Biochemist: The target is an Integrase_H2C2 domain-containing protein from Trichonephila inaurata madagascariensis: MAREQQKDSQLQDILAGSCPSSLVLQPFPVGQPPITLHCDVSTDHIRPFVPVIFRWEIFNNLHALSRPGVRASLKMVAERYVWPAMRQDVALWARTCLQCQSSKVARHTRSEIGKFELPSSRF

The starting minibinder is: QRDERLRELLEEALAAESKEERREILRELREELKGYSEWEYVMNRLRELVEDAANITELAEESESEDWARDLREDAEDTRNEAKEVLAKAIAAQ

The predicted pose of the binder on its target:
């Protein structure tokens, strides 16, 4: 995660002050030899900034555990992680996943629900 | 007075139906919030929550499933309530 933060343009824009954000990012040394991990400290929990390329994978891994609804999915992700517009991303992906899993989708046509083209292309 | 104006502007931003109207109300909210403790952080947080609530509401309106639409509407409502709480805390910190 820390190495990919260095390449993430959204993080770099926030750090340079060119993108308004409510995130309060601070550098933390991690690993040996140490590398900087930027984390948000705006709340009681320190949460790493997640580079764009990992966001969907993090959501999918947590969501697959119990396949909770949208609100519960956000709570699970937001406890541990942070990124810009995270609430919107989780809402979209949970909605898309629920539609994919529903046997009540009109045809069960394997519509191209965007788990691999839309959300995963952010990696 | 000023506190009440801030609350009114936030309610108007949360109720705005167009991106343009919402953006204008948020601009007014920003001007009224200047001078409060940590106002830039607060304004960024409020803008993000207002935008999130609007986008999640749109997702709910597009949902074909009533169960999914209900879940998304509840998430949007939680988001709106969080925005109100952020403002209330900012006002109380004065």
């Amino acid at each position: 995660m820390a190495r990919e933060q260095q390449k993430d343009s959204q993080l770099q824009d926030i750090l340079a002050g060119s993108c308004p954000s409510s995130l309060v990012l601070q550098p933390f040394p991690v690993g040996q030899p140490p590398i900087t991990l930027h984390c948000d400290v705006s709340t009681d929990h320190i949460r790493p900034f997640v580079p764009v390329i990992f966001r969907w994978e993090i959501f999918n891994n947590l969501h697959a555990l119990s396949r909770p609804g949208v609100r519960a999915s956000l709570k699970m992700v937001a406890e541990r992680y942070v990124w810009p517009a995270m609430r919107q991303d989780v809402a979209l992906w949970a909605r898309t996943c629920l539609q994919c899993q529903s046997s009540k989708v009109a045809r069960h046509t394997r519509s191209e629900i965007g788990k691999f083209e839309l959300p995963s292309s952010r990696f | 007075q000023r506190d009440e104006r801030l609350r009114e502007l936030l309610e108007e931003a949360l109720a705005a139906e167009s991106k343009e109207e919402r953006r204008e109300i948020l601009r007014e909210l920003r001007e009224e919030l200047k001078g409060y403790s940590e106002w830039e952080y607060v304004m960024n947080r409020l803008r993000e929550l207002v935008e999130d609530a609007a986008n999640i509401t749109e997702l709910a309106e597009e949902s074909e499933s009533e169960d999914w639409a209900r879940d998304l509407r509840e998430d949007a409502e939680d988001t709106r309530n969080e925005a109100k709480e952020v403002l209330a805390k900012a006002i109380a910190a004065q």

Structural biologist: Every structure and outcome here comes from a computational model, plausible but unverified by measurement.

Biochemist: The binder's Trp68, in helix 4, rests against target Leu98. With p.Trp68Gln, is the binder predicted to become less sticky?

Structural biologist: No, stickier, so this becomes the baseline. Gln68 lies against target Arg95 and hydrogen-bonds to its backbone, while the binder's Leu59 backbone also bonds to that arginine. These polar links probably outweigh the lost aromatic contact.

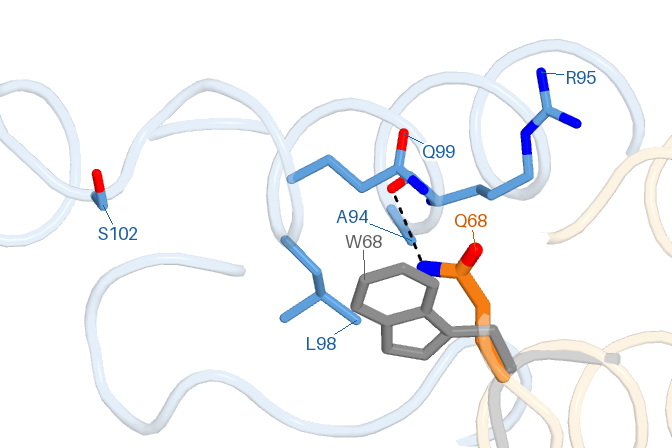
The p.Trp68Gln site near target Arg95 and Leu98, with the old side chain gray, the new one orange and target residues blue. The close-ups each come from a single predicted structure, whose polar contacts are dashed; the discussion ignores those that don't recur across predictions.

Biochemist: The binder's loop residue Ser63 grazes target Arg95. Is p.Ser63Tyr expected to bind worse?

Structural biologist: Yes, far worse. No reliable binding arrangement emerges, perhaps because the loop has no room for a ring.

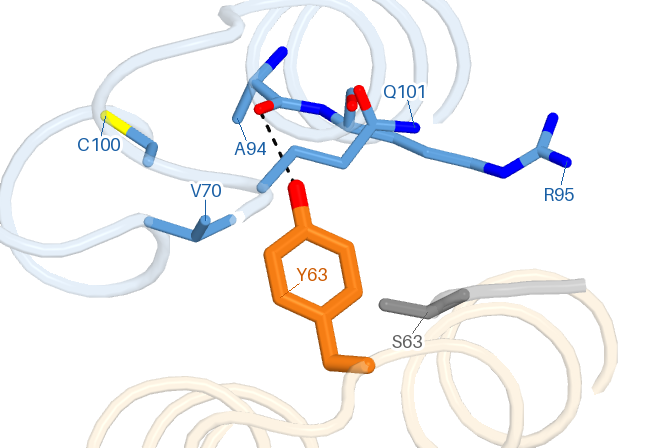
The p.Ser63Tyr site with target Ala94, Arg95 and Gln101.

Biochemist: Binder Arg45, in helix 3, touches target Ser22 and sits near the similarly charged Arg87; Gln68 holds target Arg95. Predict how p.Arg45Tyr/p.Gln68Glu shifts affinity.

Structural biologist: Affinity likely drops sharply, and the binder's placement becomes uncertain. Glutamate cannot donate a hydrogen bond as glutamine can, but either mutation could be responsible.

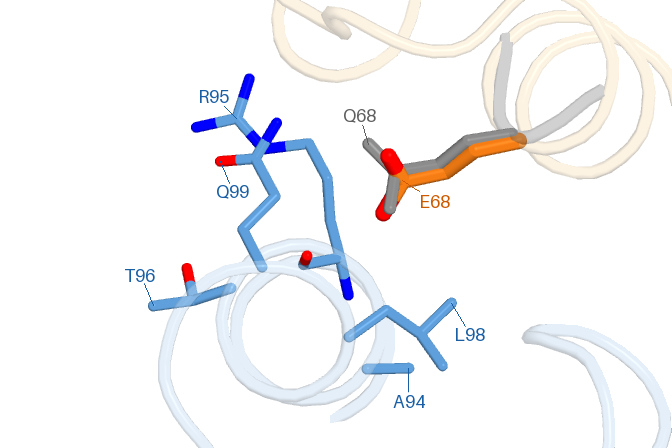
The p.Gln68Glu mutation, laid onto the earlier design's pose, near target Arg95 and Leu98.

Biochemist: Binder Glu48, in helix 3, hydrogen-bonds to both the backbone and side chain of target Ser22. Is p.Glu48Asp likely to strengthen binding?

Structural biologist: No, it probably weakens it greatly, leaving no dependable pose. Aspartate keeps the charge but is one carbon shorter, so reach seems to matter.

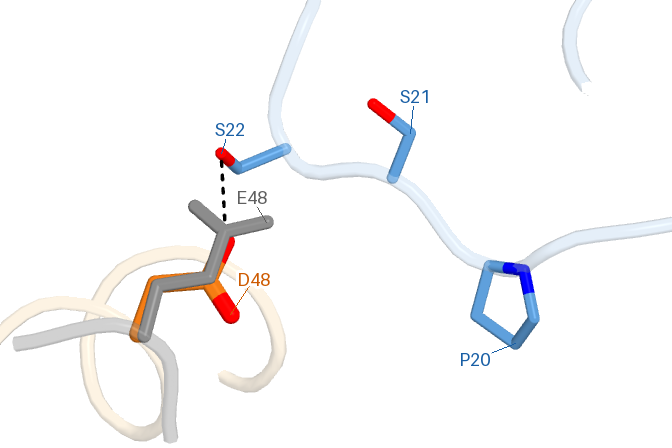
The p.Glu48Asp site beside target Pro20, Ser21 and Ser22.

Biochemist: Binder Thr79, in helix 4, touches and hydrogen-bonds to target Arg87. Would p.Thr79Tyr hurt binding?

Structural biologist: Yes, it's predicted to hurt badly. Tyrosine contacts target Leu74 and Arg87 without that hydrogen bond. Nearby contacts reshuffle, with binder Asp71 leaving target Val70 and binder Leu72 leaving target Ala91. The bulky ring may disturb how the helix sits.

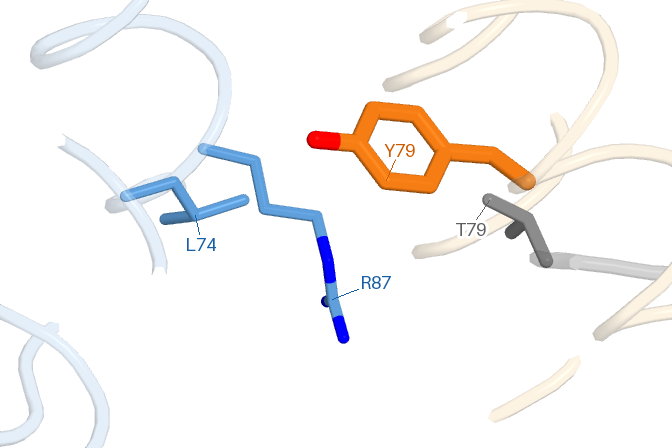
The p.Thr79Tyr site with target Leu74 and Arg87.

Biochemist: Binder Asp75, also in helix 4, touches target Val70 and Arg71 and forms a salt bridge with Arg87. Would p.Asp75Phe be preferred over the baseline?

Structural biologist: Yes, it's predicted to bind better and becomes the baseline. The ring nestles among target Val70, Leu74, Arg87 and Ala91, and binder Leu49 now meets that arginine too. Covering this largely hydrophobic patch apparently repays the lost salt bridge.

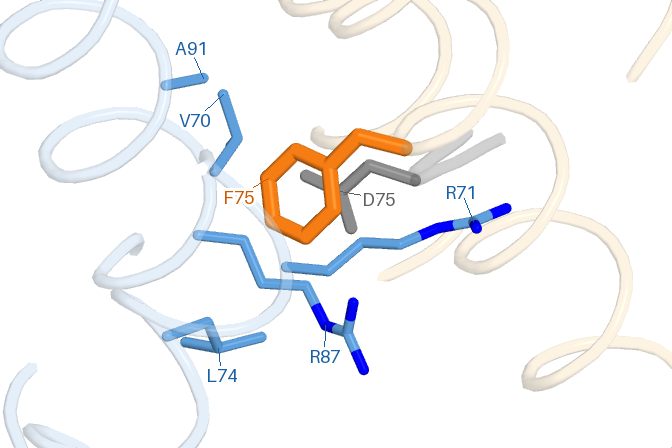
The p.Asp75Phe site among target Val70, Leu74, Arg87 and Ala91.

Biochemist: Binder Glu48 bonds to target Ser22, and binder Gln68 to the target's Arg95 backbone. Does p.Glu48Ala/p.Gln68Val make the binder less sticky?

Structural biologist: Yes, much less, the model predicts. Ala48 only brushes target Ser22, while Val68 leans on target Arg95 and Leu98. Neither side chain can hydrogen-bond, which probably explains the loss, though their shares can't be separated.

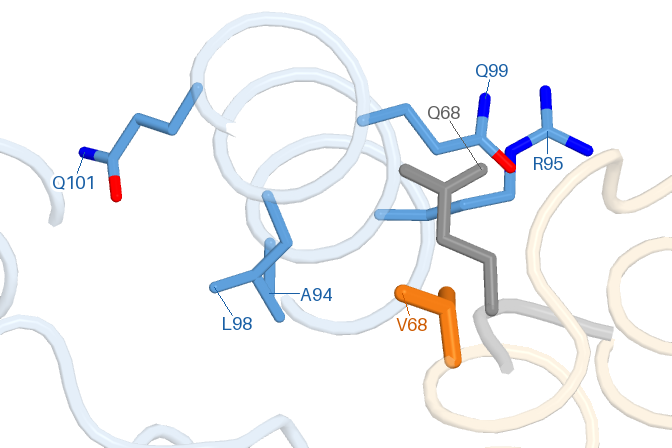
The p.Gln68Val site near target Arg95 and Leu98.

Biochemist: Binder Ile56, in helix 3, sits against target Arg87 and Ala91. Binder Asp71, in helix 4, touches target Val70 and bonds to its backbone. Is p.Ile56Gln/p.Asp71Ser going to bind worse?

Structural biologist: Yes, far worse in the prediction, with no convincing docked arrangement. Glutamine may be too polar there, or serine too short.

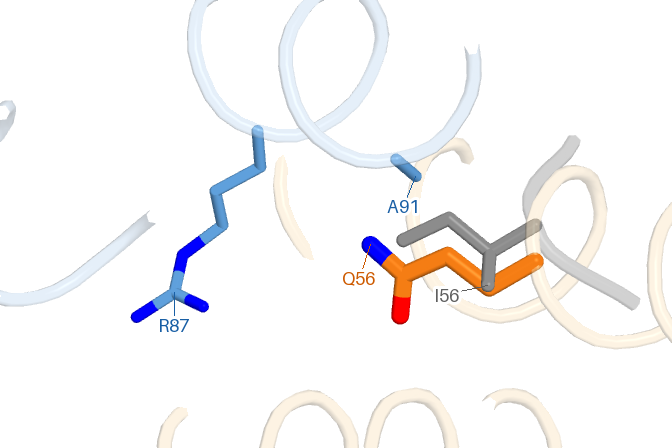
The p.Ile56Gln site with target Arg87 and Ala91.

Biochemist: Binder Leu59, in helix 3, contacts target Ala91, Leu92 and Arg95; binder Leu72, in helix 4, contacts the same alanine and arginine. Which way does p.Leu59Tyr/p.Leu72Tyr move affinity?

Structural biologist: Likely far downward. Both rings keep those neighbours, and Tyr72 adds target Val70 and hydrogen bonds to the target's backbone. However, binder Ile56 loses its packing and Glu48 loses its bond to the target's Ser22 backbone. Together, the larger residues may wedge the surfaces apart.

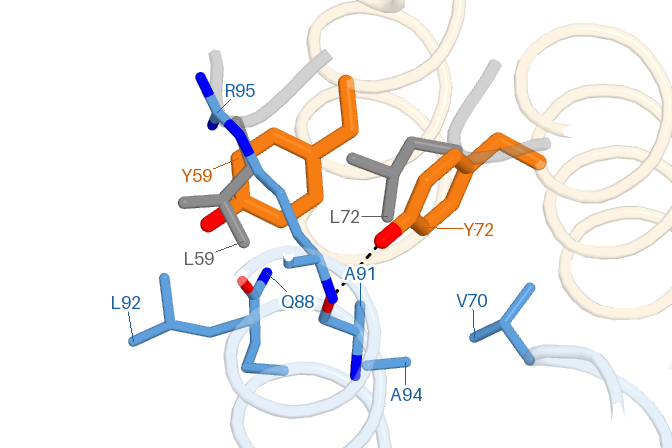
The p.Leu59Tyr/p.Leu72Tyr sites around target Val70, Ala91, Leu92 and Arg95.

Biochemist: Binder Glu48 holds target Ser22, and binder Glu74, in helix 4, forms a salt bridge with target Arg71. Is p.Glu48Arg/p.Glu74Lys likely to strengthen binding?

Structural biologist: No, it probably weakens it severely, and the model finds no trustworthy complex. Both charge reversals plausibly contribute, one removing hydrogen-bond acceptors and the other inviting repulsion.

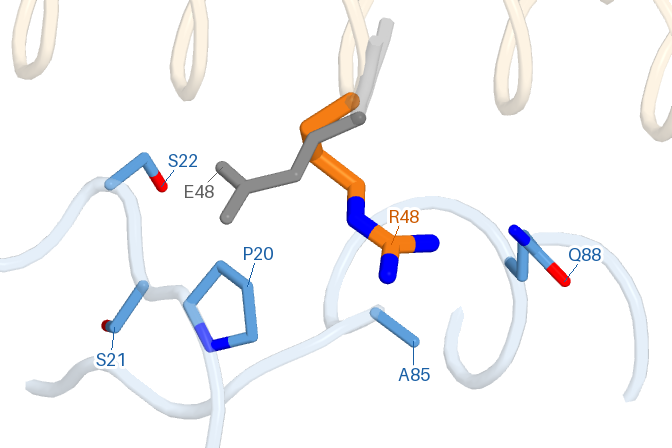
The p.Glu48Arg site near target Ser21, Ser22 and Gln88.

Biochemist: Would p.Ile56Thr hurt, at the binder position lying against target Arg87 and Ala91?

Structural biologist: Yes, it's predicted to hurt considerably. Threonine hardly reaches target Ala91, and both it and binder Leu49 are out of contact with target Arg87. Isoleucine's greater hydrophobic bulk seems needed.

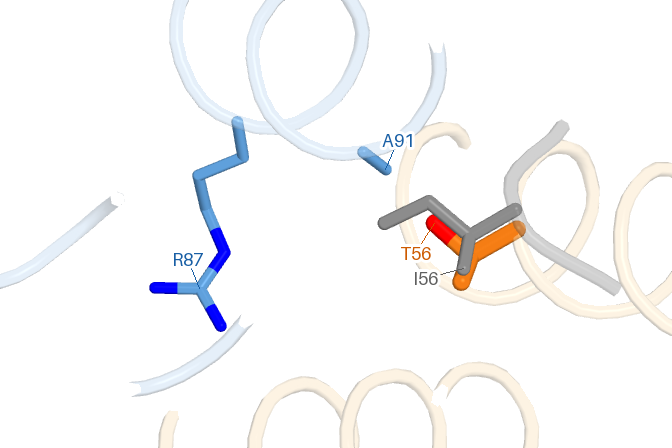
The p.Ile56Thr site with target Arg87 and Ala91.

Biochemist: Would p.Glu48Lys alone, replacing the glutamate bonded to target Ser22, be preferred over the baseline?

Structural biologist: No, the baseline is predicted to bind far better, and the variant has no settled pose. Lysine has length but cannot accept hydrogen bonds. A need for both would fit all the substitutions so far at this position.

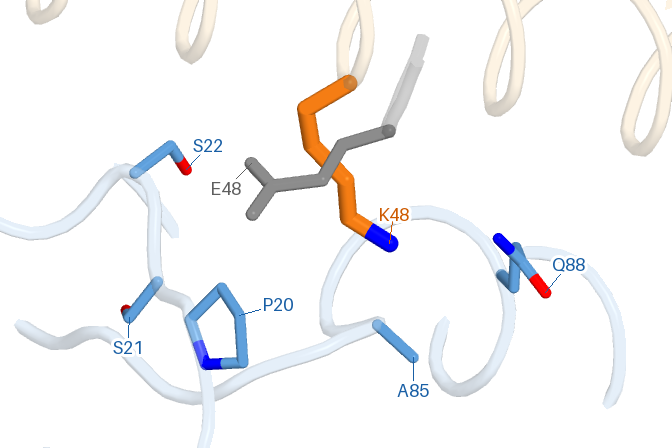
The p.Glu48Lys site near target Ser21, Ser22 and Gln88.

Biochemist: Binder Tyr41, in helix 3, rests on target Ser22. With p.Tyr41Ser, does the binder become less sticky?

Structural biologist: Yes, it's expected to be less sticky, though the drop is milder than the other losses. Serine scarcely meets target Ser22, suggesting the ring usefully covers that loop.

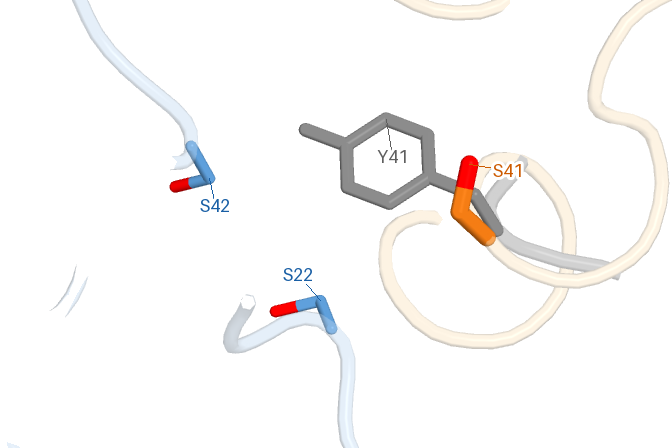
The p.Tyr41Ser site with target Ser22 and Ser42.

Biochemist: Binder Arg47, in helix 3, hydrogen-bonds to the target's Pro20 backbone, and binder Glu74 pairs with target Arg71. Will p.Arg47Gln/p.Glu74Lys bind worse?

Structural biologist: Yes, the prediction is far worse. Gln47 makes no lasting contact, binder Asn44 slips off target Pro20, and Lys74 puts a positive charge beside target Arg71. Either site could account for the decline.

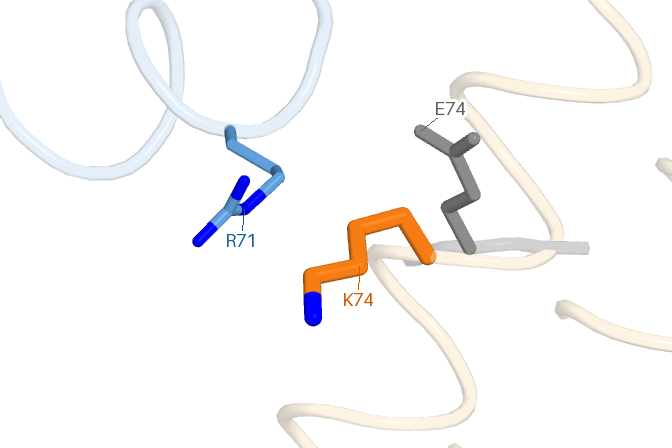
The p.Glu74Lys site beside target Arg71.

Biochemist: Binder Ser63 skims target Arg95, and binder Thr79 hydrogen-bonds to target Arg87. How do you expect p.Ser63Thr/p.Thr79Ser to shift affinity?

Structural biologist: Affinity likely rises, making this the baseline. Thr63 settles against target Arg95, Ser79 only grazes target Arg87, and binder Ile56 gains contact with target Gln88. Binder Leu59 and Glu62 lose polar links to target Arg95, so the contacts don't fully explain the gain. Slightly closer packing may help, but neither mutation can be credited alone.

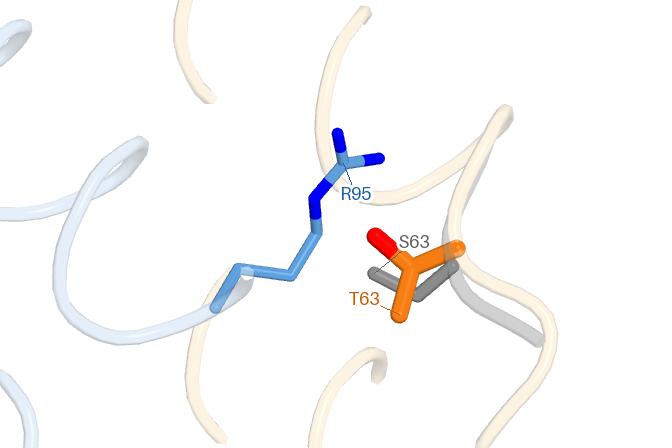
The p.Ser63Thr site beside target Arg95.

Biochemist: Binder Glu58, in helix 3, and Lys84, in helix 4, make no consistent target contact. Is p.Glu58Lys/p.Lys84Arg likely to strengthen binding?

Structural biologist: No, it's probably neutral, and the baseline stays. Neither replacement engages the target, which presumably explains the tolerance.

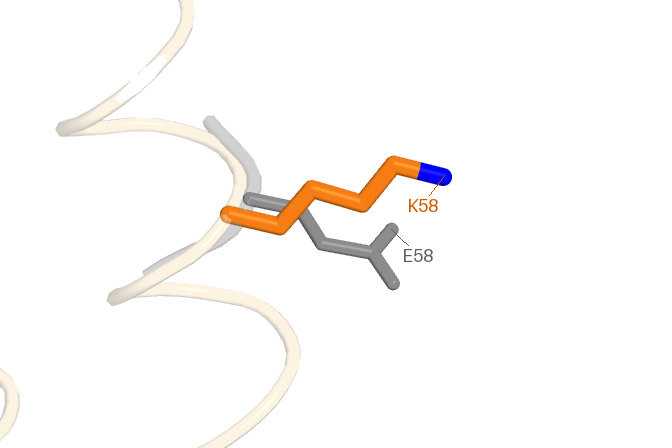
The p.Glu58Lys site, with no target residue close enough to be drawn.

Biochemist: Which design comes out best overall?

Structural biologist: The one carrying p.Ser63Thr/p.Trp68Gln/p.Asp75Phe/p.Thr79Ser, predicted to bind far better than the start, with a confidently modelled interface. Its sequence is: QRDERLRELLEEALAAESKEERREILRELREELKGYSEWEYVMNRLRELVEDAANITELAEETESEDQARDLREFAEDSRNEAKEVLAKAIAAQ

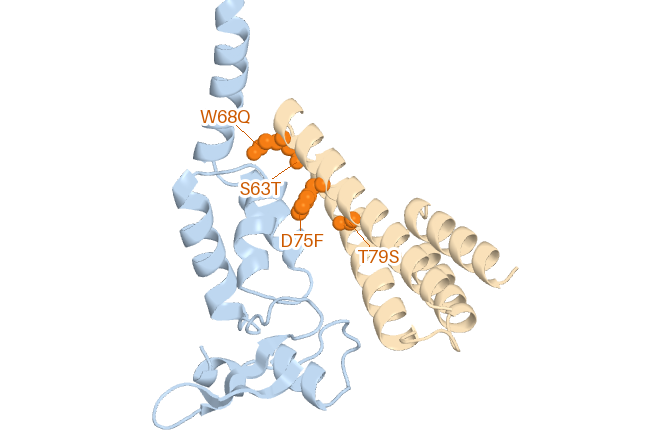
The final complex, with the target pale blue, the binder pale orange and side chains that differ from the start as orange spheres.

Biochemist: So what does this target want from a binder?

Structural biologist: The predictions favor a fitted hydrophobic centre: binder Phe75 over target Val70, Leu74 and Ala91, with binder Ile56, Leu59 and Leu72 against the target helix running from Arg87 to Arg95.

At the target's Pro20 to Ser22 loop, they favor binder Glu48 as a long hydrogen-bond acceptor and Tyr41 as cover, with Asn44 and Arg47 bonding to the loop's backbone. Elsewhere, binder Gln68 bonds to the target's Arg95 backbone, and binder Asp52 and Asn55 bond to target Gln88. Acidic binder residues Glu74 and Asp78 meet target Arg71, and binder Glu82 meets target Arg87, although these pairings are never changed in isolation.

The predictions favor small residues at binder positions 63 and 79 and argue against tyrosine at either, or at 59 and 72 together. They also argue against shortening Glu48 or reversing its charge, putting a polar residue at 56 and, less certainly, placing lysine at 74.